# Side-chain choices for a nanobody against an Arm DNA-binding domain

How can a binder grip a surface where charged side chains, small nonpolar patches and exposed loop backbone lie side by side? Covering nonpolar atoms is generally favorable, but a polar group stripped of water needs a new partner. That is the problem posed by this site on an Arm DNA-binding domain-containing protein from Flavobacteriales.

Target sequence: MNKTFNLLFFIKKNKIRTNGTAPIYLRITIDGKAADIAAKRYIGPQKWDGKAHKALGNSQEARTLNVYLKTLEQQV

Starting nanobody: EVQLVESGGGLVQPGRSLTLSCAASGFTVSSSLSGWYRQAPGKQRELVAAIDSIGTYYADSVKGRFTISRDNAKNSIYLQMNSLRPEDTALYYCARIVFIGLFDSKMYWGQGTQVTVSS

Backbone model:
Amino acid sequence: MNKTFNLLFFIKKNKIRTNGTAPIYLRITIDGKAADIAAKRYIGPQKWDGKAHKALGNSQEARTLNVYLKTLEQQV
Amino acid sequence: EVQLVESGGGLVQPGRSLTLSCAASGFTVSSSLSGWYRQAPGKQRELVAAIDSIGTYYADSVKGRFTISRDNAKNSIYLQMNSLRPEDTALYYCARIVFIGLFDSKMYWGQGTQVTVSS
């Protein structure tokens, strides 16, 4: 029986800050057991691509954030 | 000029209900992110519920008890608060949230309406 391993970035819509941004988390799932690690970044909920699990758009801000998230993912 | 005017606050007993209203002008609620924040004494202002063109957002502490809605014809948003608890006591603010890029926002606040839940 093979163990499963999955990494997924998401925003916590229940933790929106006073300025309206939501924190980004990395969910690590091993054999159906999940743990959440803070990415220590925040984004407006409307600016997050929930299907692609990254910031929407091609702006410099979006590209910089998405590179950061990819780098964090590789360190896990 | 963006204006947000809250109403509907008051003193209620635990377990009872209140509805807060927010009349908006200077922008269209149906096309923007708007919501309710609250601030208890000595605490930071926190999001309670928000609504935009895509959906609704709720803090864990109010999920299942509070419902945000909007009336596009009246350009207004509402907060239905059921099963009120003493810890819901706070000054409740209506807000418009306008993002500047991905990470920064300009907040437009109403003056607030007091909700006090006490036996």

All structures and outcomes here come from computation, not from experiment. Residues are numbered sequentially along each chain, not by an antibody scheme. Each variant is made from the running best, initially the starting nanobody, and compared with it.

## L102→W/S105→Q

Is L102→W/S105→Q better, worse or a tie?

Prediction: Far worse. In the binder's CDR3, L102 rests against target I43, K47, E61 and A62, while its backbone hydrogen-bonds to G44 and E61. Binder S105 bonds to the backbone of target N19. The variant has no reliable modelled placement. Tryptophan may be too bulky, but the two substitutions cannot be judged separately.

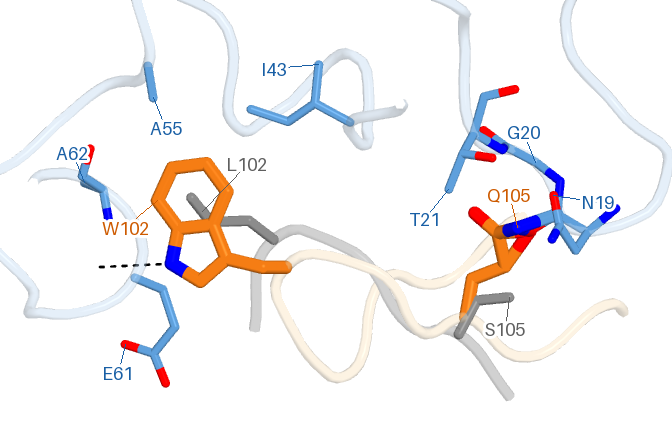
L102→W/S105→Q near target N19, I43, E61 and A62, with old side chains gray, new ones orange and target residues blue. Throughout, dashed lines are the polar contacts of just the one model drawn; the discussion ignores those that don't recur across predictions.

## D52→Q/F99→D

Does D52→Q/F99→D enhance binding?

Prediction: No, it greatly reduces predicted binding. Binder D52 in CDR2 only grazes target Q46, whereas F99 in CDR3 covers target G20, T21, G44 and P45. The new contacts are uncertain. Glycines leave backbone open for a flat ring to lie on, so a small, charged aspartate plausibly fits poorly, though D52→Q may contribute.

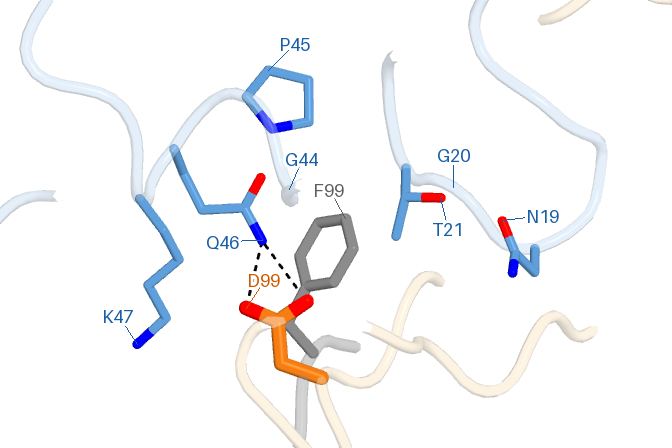
F99→D with target G20, T21, G44 and P45.

## M107→I

In the model, does M107→I tighten or loosen the complex?

Prediction: It loosens the modelled complex. M107 in CDR3 lies against target N19, and the isoleucine variant cannot be placed with confidence. The contacts do not reveal why.

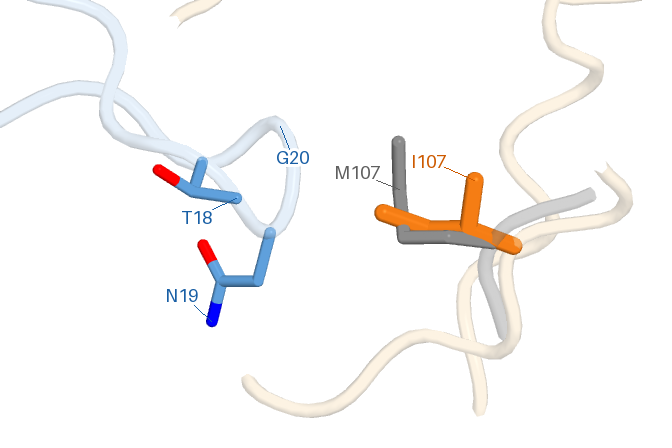
M107→I beside target T18, N19 and G20.

## F99→Y/L102→S

Does F99→Y/L102→S reduce the binder's hold on the target?

Prediction: Yes, the expected hold is much reduced. Both original CDR3 residues meet the target around G44, and no dependable arrangement emerges without them. Tyrosine adds a hydroxyl that may lack a partner, while serine gives up leucine's nonpolar surface. Either could be responsible.

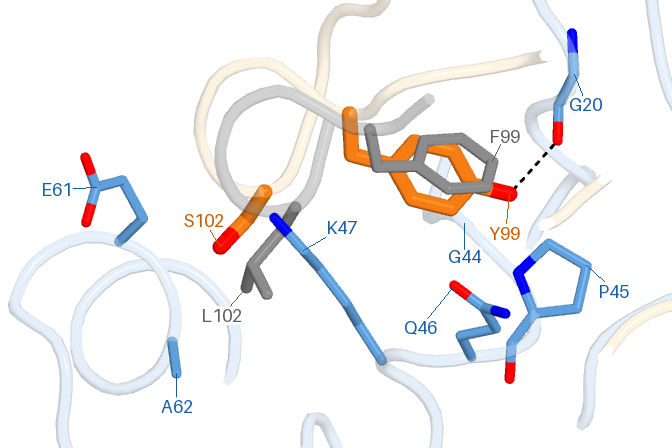
F99→Y/L102→S with target G20, G44, P45, K47 and E61.

## Y57→Q

Does the Y57→Q variant lose affinity?

Prediction: Yes, computed affinity falls sharply. Y57 in CDR2 lies against target K13, I16 and P45. Where glutamine would sit is unresolved, but its polar amide may be a poor match for the hydrocarbon of these side chains.

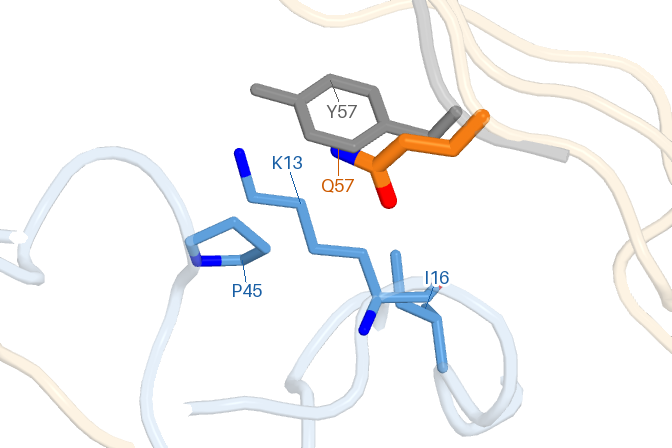
Y57→Q with target K13, I16 and P45.

## L102→I

How should L102→I be tagged: better, worse or tie?

Prediction: Worse. Binder L102 fits among target I43, K47, E61 and A62, whereas isoleucine yields no trustworthy complex. The two side chains are equal in size and both nonpolar, which suggests that shape matters. Branching next to the backbone could disturb the packing or the backbone hydrogen bonds.

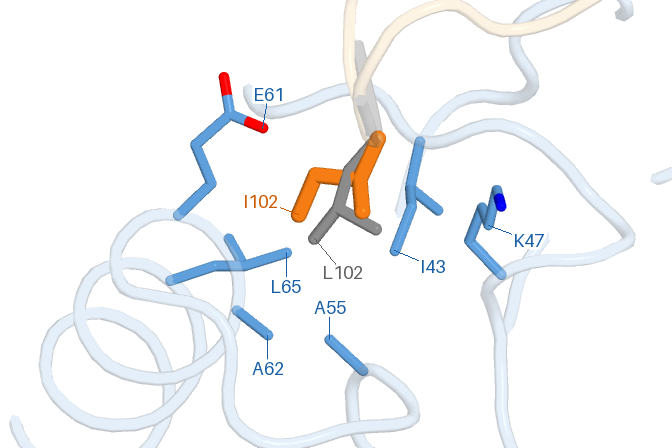
L102→I among target I43, K47, E61, A62 and L65.

## Y57→A

Does Y57→A enhance binding?

Prediction: No, predicted binding is about the same, and the running best keeps Y57. Alanine still meets target K13 but no longer reaches I16 or P45. The ring therefore seems dispensable, and the glutamine penalty probably reflects what glutamine introduces.

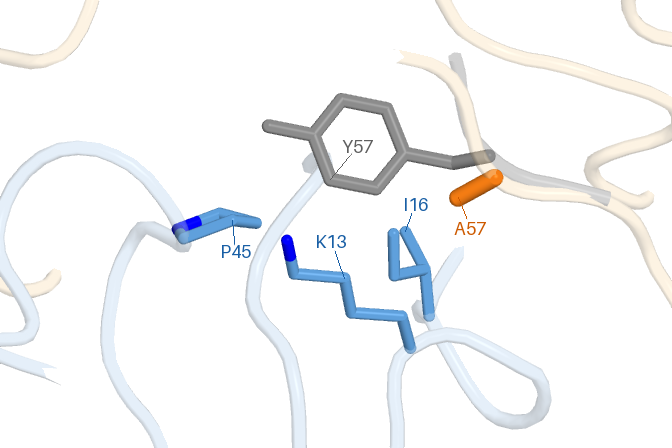
Y57→A beside target K13, I16 and P45.

## Y57→E

Does Y57→E tighten or loosen the modelled complex?

Prediction: It loosens the modelled complex. Glutamate could in principle pair with target K13, but no convincing geometry replaces the tyrosine's contacts. As with glutamine, a polar group may be costly beside target I16 and P45.

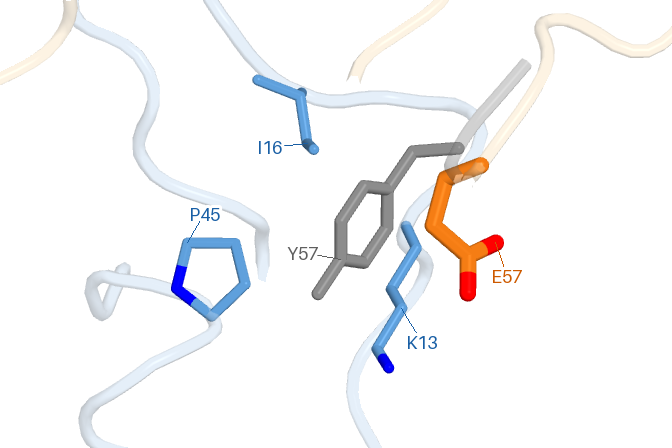
Y57→E near target K13, I16 and P45.

## Y57→L/Y58→V

Does Y57→L/Y58→V weaken the binder's hold?

Prediction: Yes, the computed hold is far weaker. Binder Y57 covers target K13, I16 and P45, while its CDR2 neighbor Y58 only brushes K13 and N14. The variant's placement is uncertain. Nonpolar character alone seems insufficient here, though the loss cannot be assigned to either substitution.

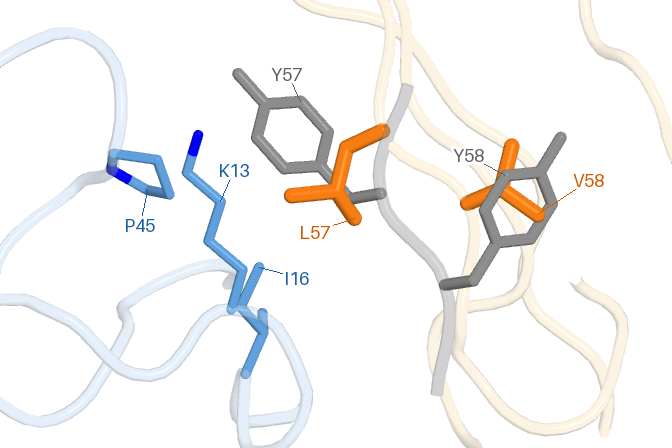
Y57→L/Y58→V with target K13, I16 and P45.

## G101→D

Does the G101→D variant lose affinity?

Prediction: Yes, much of the predicted affinity is lost. G101 in CDR3 lightly touches target K47 and E61, and the aspartate's contacts cannot be established. Its charge might repel E61, or the loop may need a backbone shape that glycine adopts most easily.

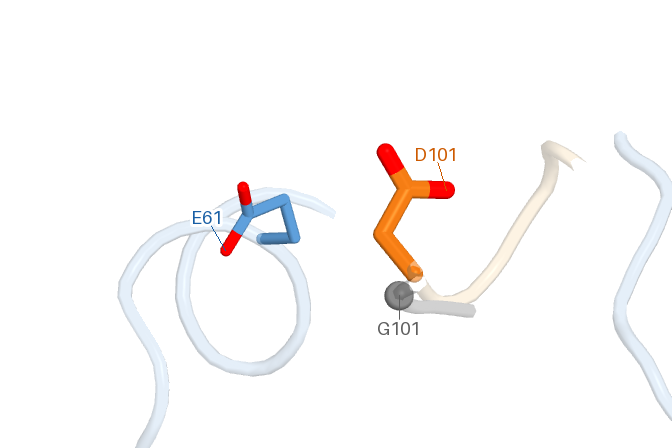
G101→D near target E61.

## F103→V

Is F103→V better, worse or a tie?

Prediction: Better, and it becomes the running best. F103 in CDR3 leans on target helix residues E61 and L65. Valine only skims N19, T21, Y42, I43 and E61, but binder L102 now reaches target L65. Framework W109 meanwhile loses its packing against target T18. The smaller side chain may give L102 room to settle.

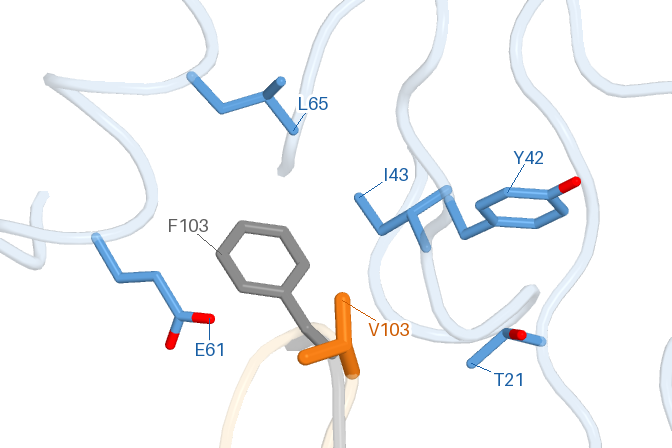
F103→V with target T21, Y42, I43, E61 and L65.

## S31→N

Does S31→N enhance binding?

Prediction: No, expected binding is essentially unaltered, so S31 stays. This CDR1 serine grazes target Q46, and asparagine makes no lasting contact, consistent with a position at the rim of the interface.

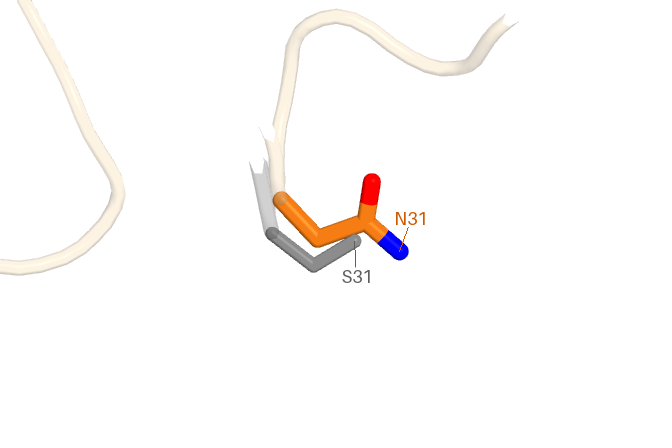
S31→N, with no target residue close enough to be drawn.

## L102→F

In the model, does L102→F tighten or loosen the complex?

Prediction: It greatly loosens the modelled complex. Binder L102 now nestles among target I43, K47, E61, A62 and L65, and phenylalanine finds no reliable fit. Together with the isoleucine result, this suggests a space matched to leucine's size and shape.

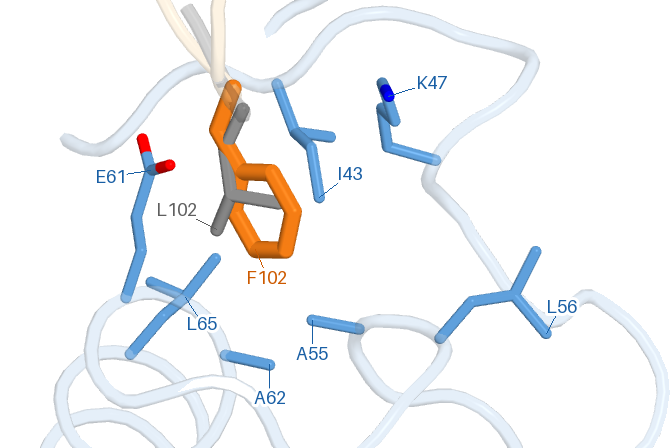
L102→F among target I43, K47, E61, A62 and L65.

## L33→S/V103→L

Does L33→S/V103→L reduce the binder's hold?

Prediction: Yes, the predicted hold is reduced. L33 in CDR1 brushes target P45 and Q46, while serine brushes only Q46. Binder L103 presses on target E61, and L102 loses its packing with target L65. New contacts from binder I54, S105 and W109, to target Q46, N19 and T18 respectively, do not compensate. Leucine at 103 may crowd L102, as phenylalanine appears to, but L33→S could also be costly.

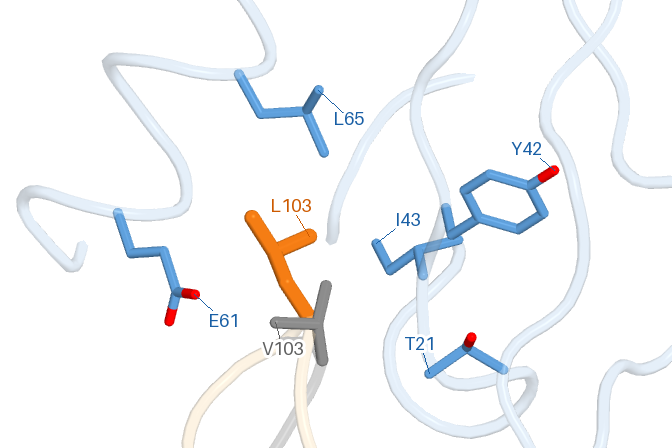
V103→L with target T21, Y42, I43, E61 and L65.

## M107→I with V103 present

Does M107→I lose affinity when the binder carries V103?

Prediction: No, it gains predicted affinity and becomes the running best. Here M107 only grazes target T18 and N19, and isoleucine grazes T18 alone. Elsewhere, binder L47 gains packing against target R17, and binder Y58 gains a backbone hydrogen bond with target K13. Binder D60 exchanges its earlier contacts with target N14 for a backbone-to-backbone bond, while binder R45 loses its bond to target T18.

The benefit may come from a shift along this target loop. The same substitution is unfavorable with F103 present, so its effect depends on its background.

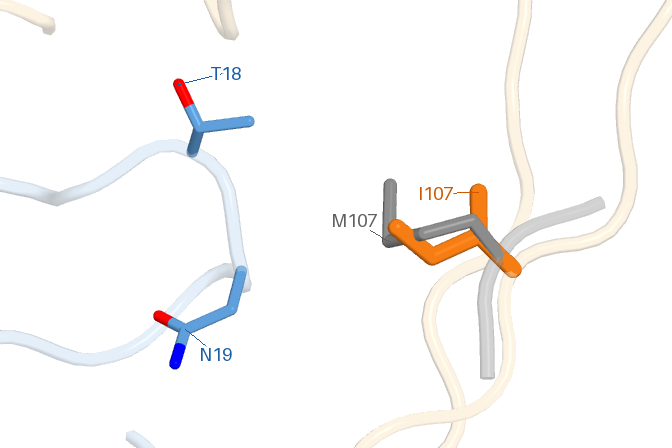
M107→I beside target T18 and N19.

## L33→F/Y58→N

How should L33→F/Y58→N be tagged: better, worse or tie?

Prediction: Better, and both substitutions are kept. Binder L33 by now rests on target Q46, whereas phenylalanine spans I16, G20, P45 and Q46. Binder N58 keeps the backbone bonds that Y58 makes with target K13 and I16, adds one with K15 and lies against N14. Binder D52 loses its packing with target Q46. Wider coverage by the ring and closer backbone pairing may both help, but neither is tested alone.

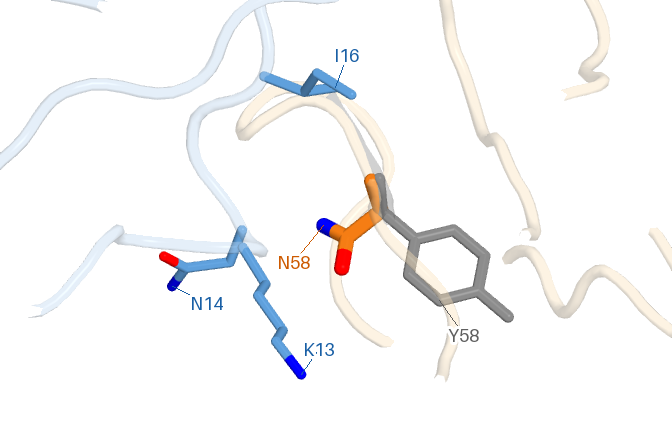
Y58→N with target K13, N14 and I16.

## L33→F/Y58→N/F103→V/M107→I together

The best design overall carries these four substitutions. It ranks far above the start, and its interface is predicted with confidence.

Final sequence: EVQLVESGGGLVQPGRSLTLSCAASGFTVSSSFSGWYRQAPGKQRELVAAIDSIGTYNADSVKGRFTISRDNAKNSIYLQMNSLRPEDTALYYCARIVFIGLVDSKIYWGQGTQVTVSS

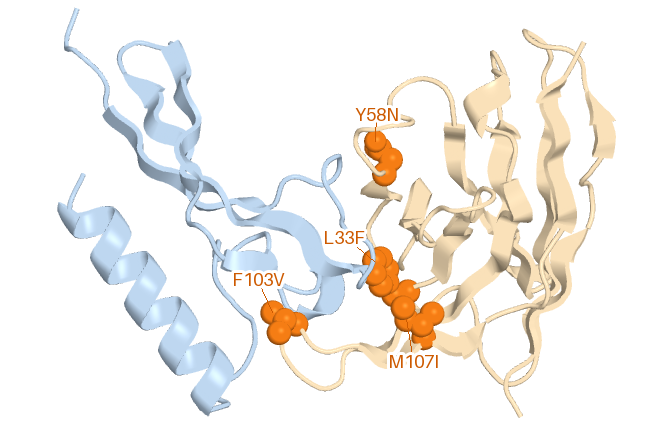
The whole final complex, with the target pale blue, the binder pale orange and the side chains that differ from the start as orange spheres.

## What this target wants from a binder

The predictions favor a closely fitted, nonpolar CDR3. Binder L102 sits among target I43, K47, E61 and L65 with its backbone bonded to G44 and E61, flanked by glycine at 101 and a small valine at 103. Phenylalanines at binder 33 and 99 cover the patch around target G20 and P45, although neither ring's contribution is isolated. Isoleucine at 107 is favored alongside V103, but not alongside F103.

Along the target loop from K13 to N19, the favored model relies largely on polar partners. Binder N58 and D60 pair with the target backbone, D60 forms a salt bridge with target K15, and binder Y37 and S105 bond to the backbone of target T18 and N19. Binder L47 and Y57 add packing around target I16, though alanine serves about as well at 57.

The predictions argue against isoleucine or an aromatic ring at binder 102, aspartate at 101, and glutamine or glutamate at 57. Less certainly, they also disfavor aspartate at 99 and side chains larger than valine at 103.